Student: The target is the DUF6314 domain-containing protein from Rhodobacterales, and the binder is a nanobody, numbered sequentially along its chain.
Target sequence: MRRNALAGQGGPGLADFAGRWALSRVIDDALAGQRLMAEGFAQLAPDAQGLVYDETVELQLADGQRLNGTRRYLWRADPAGGIAVHFADGRLFHRIAPGGVTSEDRHDCAPDLYVGAYDFTAWPMFRVVWQVRGPRKDYRMETLYRPA
Starting nanobody, the first template: EVQLQASGGGLVQAGGSLRLSCAASGRIFSRYPMAWFRQAPGKEREFVTAIRWDGKPLSYTDSVKGRFTISRDNAKNTVYLEMNSLKPEDTAVYYCATSLDGDLGGDPNDPGIFYWGQGTQVTVSS

Predicted structure:
């Protein structure tokens, strides 16, 4: 097993994410007692300062109806290494650690806590898991990305 | 029945009023905030206002404060947007949206995820 070599040398850098990604997503919402699924695409396109992440998904409801969803993030090289992911208005959301095949970070939005984990061990496929807890939140969101 | 389908749009003269409505299932509606977004021709979709699950408004974008009122009827699983004193710059497609994390549009640190259905056209003539 060569986990340490991949962690030190094999993790993706910012430029490796550029392009179009197919995604599939499962959201398990314990408080609402429901499982939601989505499929769609994310585009990571270069701008002057890094990449713009644009996601378009179709969410499937339990009764078979579908809803559209979109979101945008700004992905920037972090001066300390790795990637800083920002909301579209420029505020910091979380970081992806440099050089590793896994990464975990927290986003405190009191009273809620967001814990996000990236798994690059099957690169170029990668998985992102958000676990979110708060007085009115208890859900897990898992997204699998594949090159499109 | 289409989830998060906005309705009630139309053509109205400046100074006029419209009421938009949007329905969702009770499981979604009773647990999550509801919001209105709009998209004018050639522009990005923008937040208008949102309302908590318990009926308290979260915020209004500055350009609509005092003119637009959001409300919800949990017995009918419906959210409304009362639009008064309409201006030509309010011309847009209006979308009804929800977020799975229970907070929309009011907290700069909340990584909201928005889902919406088809919108309804509002056109305000001068």
């Amino acid at each position: 097993m060569r986990r340490n070599a991949l962690a030190g040398q094999g993790g993706p850098g910012l430029a490796d994410f550029a392009g179009r990604w197919a995604l599939s997503r499962v959201i398990d919402d314990a408080l609402a007692g429901q499982r939601l699924m989505a499929e769609g695409f994310a585009q990571l396109a270069p701008d002057a300062q890094g990449l713009v992440y644009d996601e378009t998904v179709e969410l499937q409801l339990a009764d078979g109806q579908r809803l559209n969803g979109t979101r945008r993030y700004l992905w920037r090289a972090d001066p300390a290494g790795g990637i800083a992911v920002h909301f579209a208005d420029g505020r910091l959301f979380h970081r992806i650690a440099p050089g590793g095949v896994t990464s975990e970070d927290r986003h405190d939005c009191a009273p809620d806590l967001y814990v996000g984990a990236y798994d690059f061990t099957a690169w170029p496929m990668f998985r992102v898991v958000w676990q979110v807890r708060g007085p009115r939140k208890d859900y897990r969101m898992e997204t699998l990305y594949r090159p499109a | 029945e289409v989830q998060l389908q906005a309705s009630g749009g139309g053509l109205v003269q400046a100074g006029g009023s419209l009421r938009l409505s949007c329905a969702a299932s009770g499981r979604i509606f009773s647990r999550y905030p509801m919001a209105w977004f709009r998209q004018a021709p050639g522009k990005e979709r923008e937040f208008v206002t949102a309302i908590r699950w318990d009926g308290k408004p979260l915020s209004y974008t500055d350009s609509v404060k005092g003119r637009f009122t959001i409300s919800r009827d949990n017995a009918k699983n419906t959210v409304y947007l009362e639009m008064n004193s309409l201006k030509p710059e309010d011309t847009a497609v209006y979308y009804c949206a929800t977020s799975l994390d229970g907070d929309l549009g009011g907290d700069p640190n909340d990584p909201g995820i928005f889902y919406w259905g088809q919108g309804t056209q509002v056109t305000v003539s001068s």

Tutor: The structures and effects we discuss are all computed, not measured; they are likely, but nobody has verified them.

Student: Trial 1 pairs two mutations in the binder's CDR3, G102L and Y115V. G102 only grazes the target's K137, while Y115 lies against L59, L67 and G69. Can the pair be regarded as beneficial for engagement of the target?

Tutor: No, it is predicted to be detrimental, so the template stays. The model finds no dependable placement for either new side chain. Valine is smaller than tyrosine and has no ring, so it probably covers the target's leucines less well, but G102L changes at the same time and may share the blame.

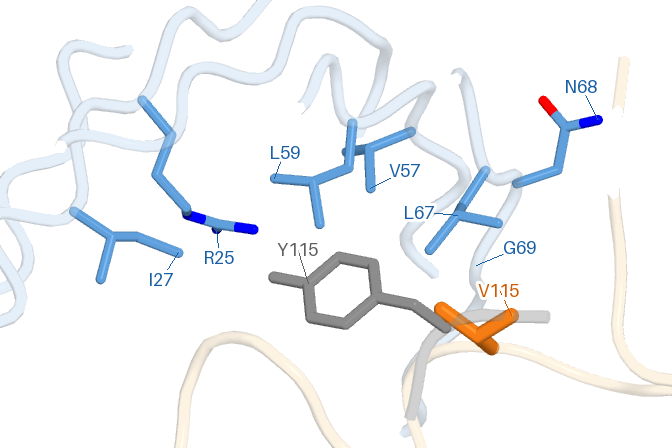
Y115V, with the old side chain in gray, the new one in orange and target residues including L59, L67 and G69 in blue. These views use one predicted model apiece and draw its polar contacts as dashes; the text goes by what most predictions agree on, which may be fewer bonds.

Student: Trial 2 combines G102Y, D107L, D110N and P111N, all in CDR3. In the template, D107 has no steady contact, D110 touches F87, R91 and Y114 lightly, and P111 sits against F93 and Y114. Were the binder to carry all four, how would it fare?

Tutor: Likely on par with the template, which is kept. The predicted pose shifts. Y102 now lies against I27, D29, L36 and Y139 and hydrogen-bonds to D29 and Q34, while N111 reaches F87 and D89, with hydrogen bonds to D89. L107 still finds no partner, and N110 only brushes A88. Elsewhere, the binder's Y32 loses its hydrogen bond to D29 and L4 its contact with L67. Perhaps the losses offset the gains.

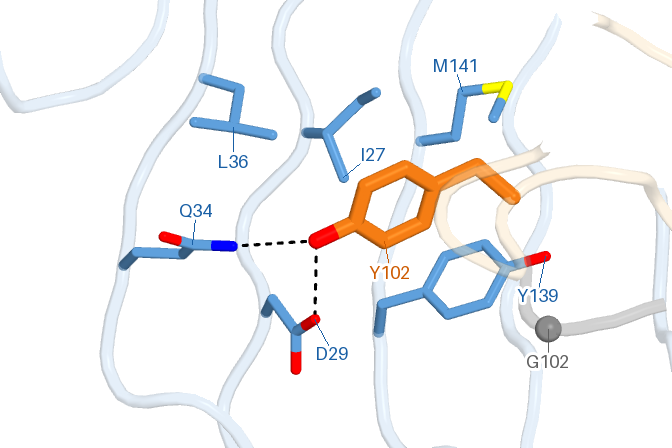
G102Y, with the old binder laid onto the new pose, near target residues D29, Q34, L36 and Y139.

Student: My supervisor asked me to check trial 3: G102S, P111T, F114N and Y115N. F114 makes slight contact with N68, G69 and T70; the other three positions are as we described them. Is this version a better binder than the template?

Tutor: No, it's predicted to be a much poorer binder, and the template is unchanged. None of the four new side chains is placed reliably. Two aromatic residues give way to small, polar asparagines beside a greasy part of the target, which plausibly hurts, though the trial can't say which mutation matters most.

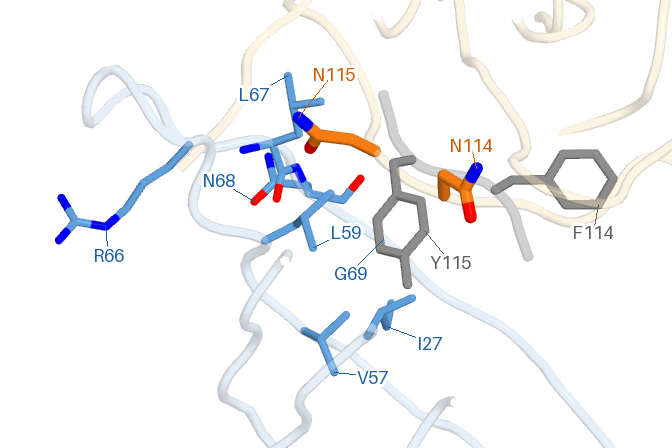
Y115N and F114N, with the variant laid onto the earlier design's pose, near target residues L59, L67, N68 and G69.

Student: Trial 4 has W53F in CDR2, where the tryptophan rests on the target's R136, together with Y115N. Does this double mutant represent an improvement in binding?

Tutor: No, a regression, by prediction; the template carries on. Neither new residue gets a trustworthy position. Asparagine again offers L59 and L67 a polar group in place of an aromatic ring, a likely handicap. What W53F contributes can't be separated out.

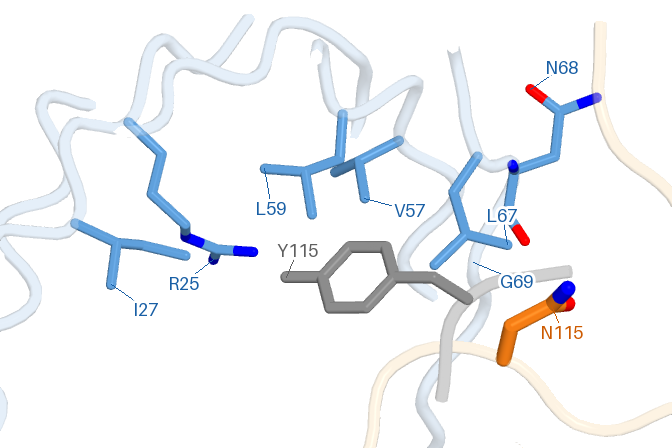
Y115N, near target residues L59, L67, N68 and G69.

Student: Trial 5 is D101I with D107E, both in CDR3. D101 sits against the target's Y139, and D107 has no steady contact. Can these be regarded as beneficial?

Tutor: No, the prediction is that they are detrimental, and the template stays. The new contacts can't be read with any confidence. D101I removes a negative charge near the target's K137, which may count against it, whereas D107E keeps its charge. Still, the two were tried only together.

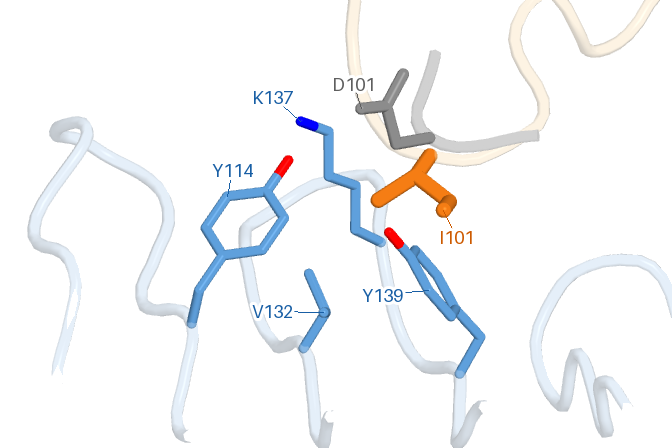
D101I, with the variant laid onto the earlier design's pose, near target residues Y114, K137 and Y139.

Student: Trial 6 makes four mutations: Y32T in CDR1, and D101G, D103S and I113Y in CDR3. Y32 hydrogen-bonds to the target's D29, D101 touches Y139, and D103 and I113 graze K137 and R71. Were the binder to carry them all, how would it fare?

Tutor: Likely far worse than the template, which remains in place. The modelled contacts of the new residues are too uncertain to interpret. Two acids disappear from a region where the target shows K137 and R71, so lost charge attraction is a reasonable guess, but no single mutation can be blamed.

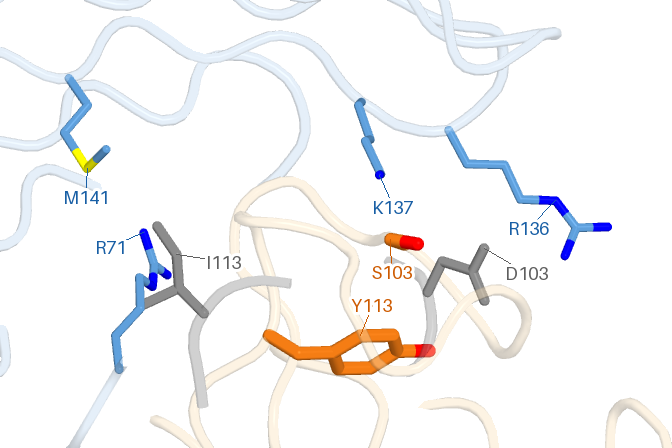
I113Y and D103S, near target residues R71, R136 and K137.

Student: Trial 7 is a single mutation, R31H in CDR1. R31 lies against the target's L31 and A32. Is the histidine version the better binder?

Tutor: No, they're predicted to be on par, and the template is kept. H31 still rests on A32 but no longer on L31. Since R31 makes only packing contacts here, a shorter side chain may cost little.

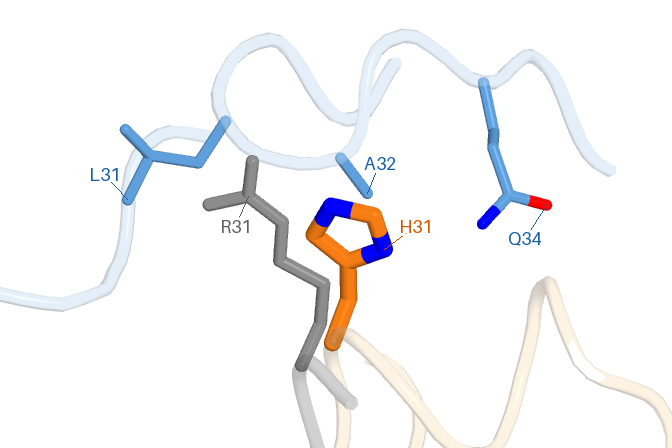
R31H, near target residues L31, A32 and Q34.

Student: Trial 8 tests Y115F alone. The ring stays and only the hydroxyl goes, at the residue that covers L59, L67 and G69. Does it represent an improvement?

Tutor: No, a predicted regression, so the template keeps its tyrosine. With nothing else changed, the hydroxyl itself seems to matter. The contacts don't explain why: Y115 shows only packing, and the placement of F115 is unclear.

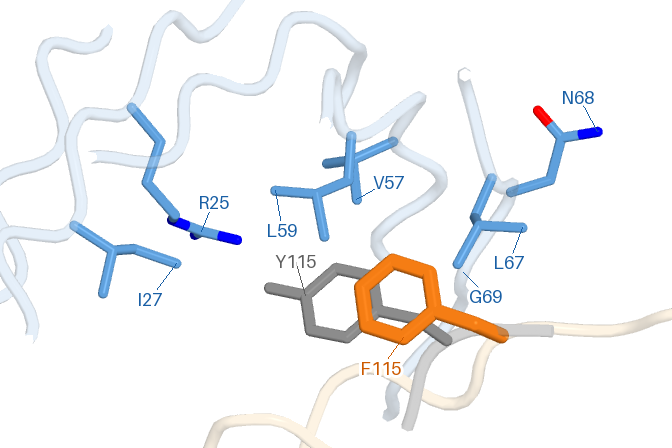
Y115F, near target residues L59, L67, N68 and G69.

Student: Trial 9 removes a hydroxyl in CDR1 instead: Y32F. Y32 hydrogen-bonds to the target's D29. Can this mutation be regarded as beneficial?

Tutor: Yes, it is predicted to be beneficial, and Y32F joins the template. F32 merely skims D29, so that hydrogen bond is gone, but the neighbouring R31 now hydrogen-bonds through its side chain to the backbone of R136. Perhaps phenylalanine, being less polar, is easier to bury here.

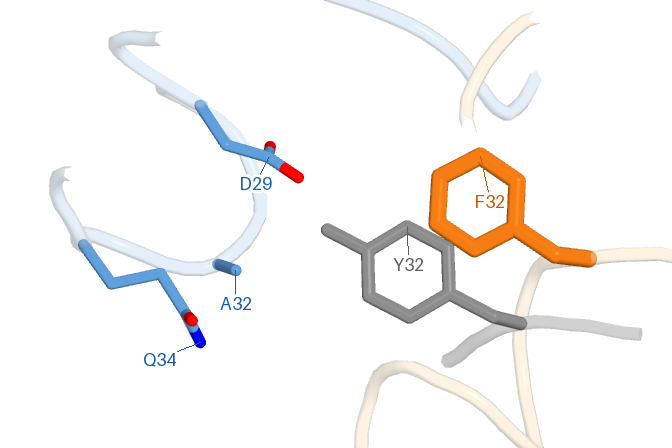
Y32F, near target residues D29, A32 and Q34.

Student: Trial 10 puts the tyrosine back with F32Y and adds S99T in CDR3, where S99 has no steady contact. How would the binder fare against the new template?

Tutor: Likely far worse, so F32 and S99 both stay. The model gives no clear view of either new side chain. Restoring the polar hydroxyl at 32 may be part of the problem, but S99T clouds the comparison.

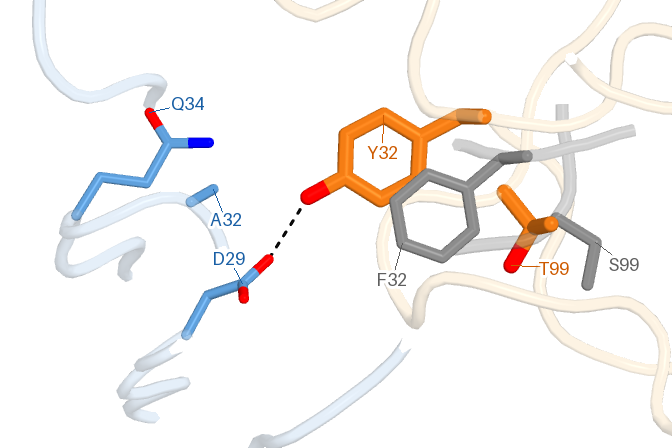
F32Y and S99T, near target residues D29, A32 and Q34.

Student: Trial 11 changes four CDR3 residues: N109V, P111N, I113Q and F114W. In the current template N109 has no steady contact, P111 sits against F87, I113 against R71, and F114 shares a backbone-to-backbone hydrogen bond with T70. Is this the better binder?

Tutor: Yes, it's the better binder by prediction, and all four mutations enter the template. N111 keeps F87 and adds a hydrogen bond to D89. Q113 stays against R71 and hydrogen-bonds to R71 and Y73. W114 keeps the backbone bond, V109 still lacks a steady contact, and D103 now touches C109. Polar side chains that can hydrogen-bond probably help, though the four can't be ranked.

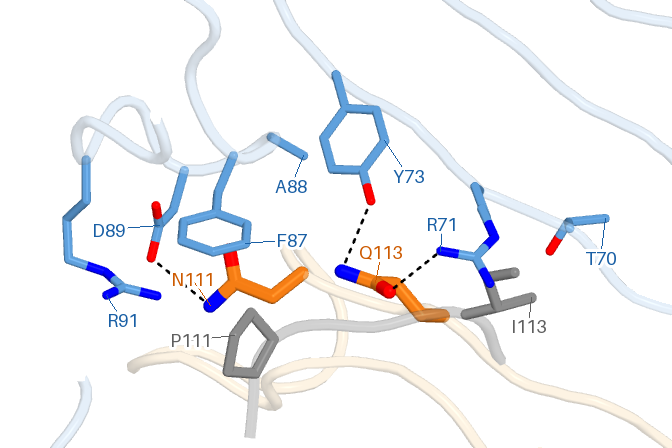
I113Q and P111N, near target residues R71, Y73, F87 and D89.

Student: Trial 12 replaces two CDR3 glycines, with G105D and G106K. Neither glycine has a steady contact. Does the double mutant represent an improvement?

Tutor: Yes, a predicted improvement, and both mutations are carried forward. D105 forms a salt bridge with the target's K137, although it also sits near D112, which has the same charge. K106 rests on C109, and its side chain hydrogen-bonds to the backbone of A110. D101 loses its contact with Y139. The new charged contacts likely outweigh that loss, but the pair's effect can't be divided.

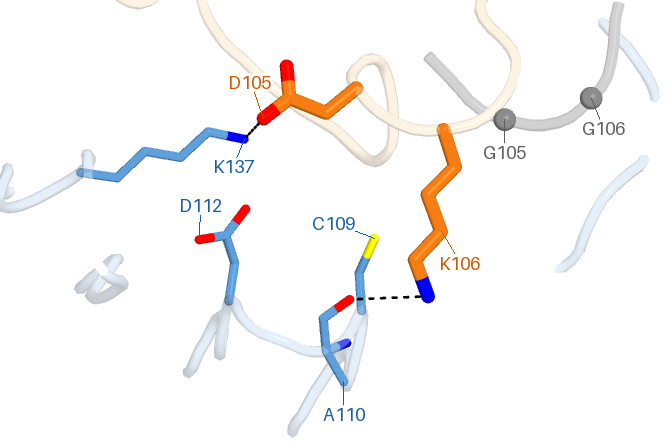
G105D and G106K, with the old binder laid onto the new pose, near target residues C109, A110, D112 and K137.

Student: Trial 13 brings together I28L, F29V and R31T in CDR1 and Y115T in CDR3. In this template I28 touches D29 and L36, and F29 touches L61 and L67. R31 has a salt bridge with D29, contact with L31 and a hydrogen bond to the backbone of R136. Y115 still covers L59, L67 and G69. Can the set be regarded as beneficial?

Tutor: No, it is predicted to be severely detrimental, and the template stands. The new contacts remain unresolved. Three of the four replacements are clearly smaller, and threonine at 31 has no charge to pair with D29, so lost packing and charge pairing are likely reasons, without a single culprit.

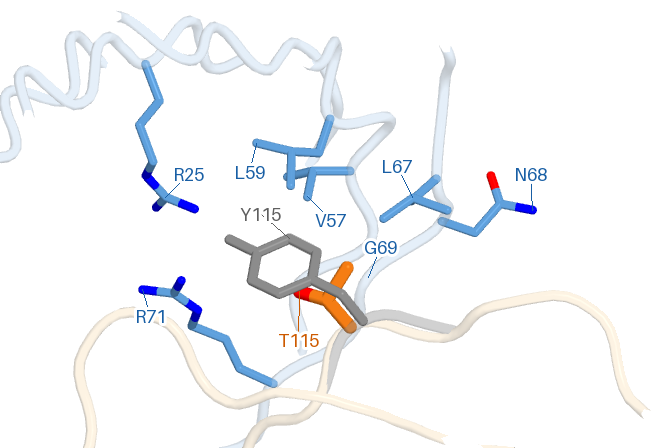
Y115T, near target residues L59, L67, G69 and R71.

Student: Trial 14 is F32Y by itself. F32 now lies against the target's K137 and Y139. How would the tyrosine version fare?

Tutor: Likely far worse than the template, which keeps F32. Y32 regains its hydrogen bond to D29, and D101 touches Y139 again. But the contacts of residue 32 with K137 and Y139 go, as do those of I28 with L36 and F29 with L61, along with L100's backbone hydrogen bond to Y139. One hydrogen bond probably can't repay that much lost contact.

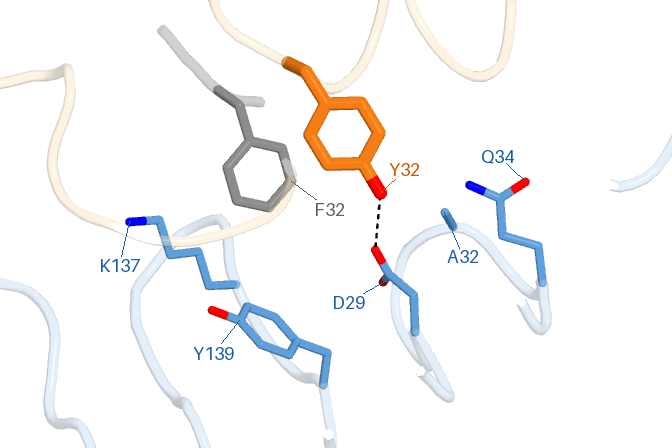
F32Y, near target residues D29, K137 and Y139.

Student: Trial 15 is R31Y alone, at the arginine that pairs with D29. Is it a better binder than the template?

Tutor: No, it's predicted to be a poorer one, so R31 remains. Y31 finds no steady contact. R27 picks up L31, but I28 loses L36, and F29 loses both L61 and L67. Tyrosine has no positive charge to offer D29, which is the likeliest reason.

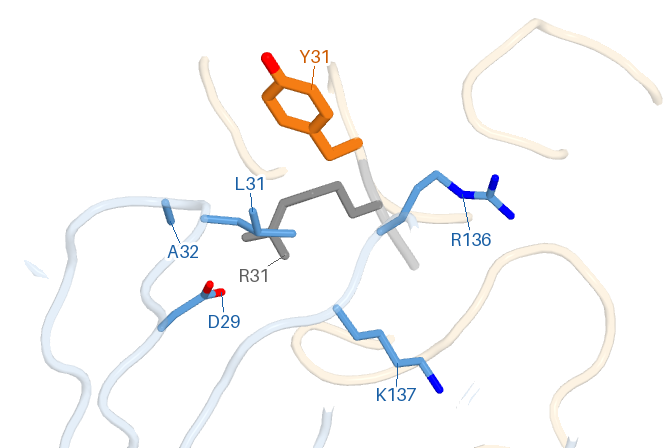
R31Y, near target residues D29, L31 and R136.

Student: Which design is the overall best, then?

Tutor: The one from trial 12, carrying Y32F, N109V, P111N, I113Q, F114W, G105D and G106K. It is predicted to be far better than the start, with moderate confidence in its modelled interface.
Final nanobody sequence: EVQLQASGGGLVQAGGSLRLSCAASGRIFSRFPMAWFRQAPGKEREFVTAIRWDGKPLSYTDSVKGRFTISRDNAKNTVYLEMNSLKPEDTAVYYCATSLDGDLDKDPVDNGQWYWGQGTQVTVSS

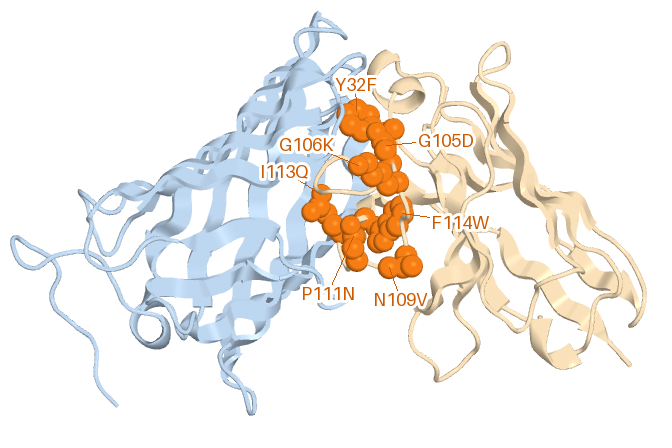
The whole final complex, with the target in pale blue, the binder in pale orange and the side chains that differ from the start as orange spheres.

Student: So what does this target want from a binder?

Tutor: The predictions favor tyrosine at 115, against L59, L67 and G69. Phenylalanine alone does worse there, and valine, asparagine and threonine all appear in losing combinations. At 32 they favor phenylalanine over tyrosine, in two single-mutation comparisons. Position 31 suits arginine, which can pair with D29; histidine is about equal in the starting design, but tyrosine is worse in the later one.

Around these, I28 and F29 supply greasy contact with L36, L61 and L67, and shrinking them looks risky, though that was tried only in company. An acid at 101 also looks worth keeping: its replacements lose, always alongside other mutations, and in the final model D101 has a salt bridge with R71. Further along CDR3, D105 and K106 succeed as a pair, as do V109, N111, Q113 and W114 as a group, so their separate worth is unknown.

What to avoid, then, is a small or polar stand-in for Y115, a hydroxyl at 32, and the loss of positive charge at 31 once it pairs with D29.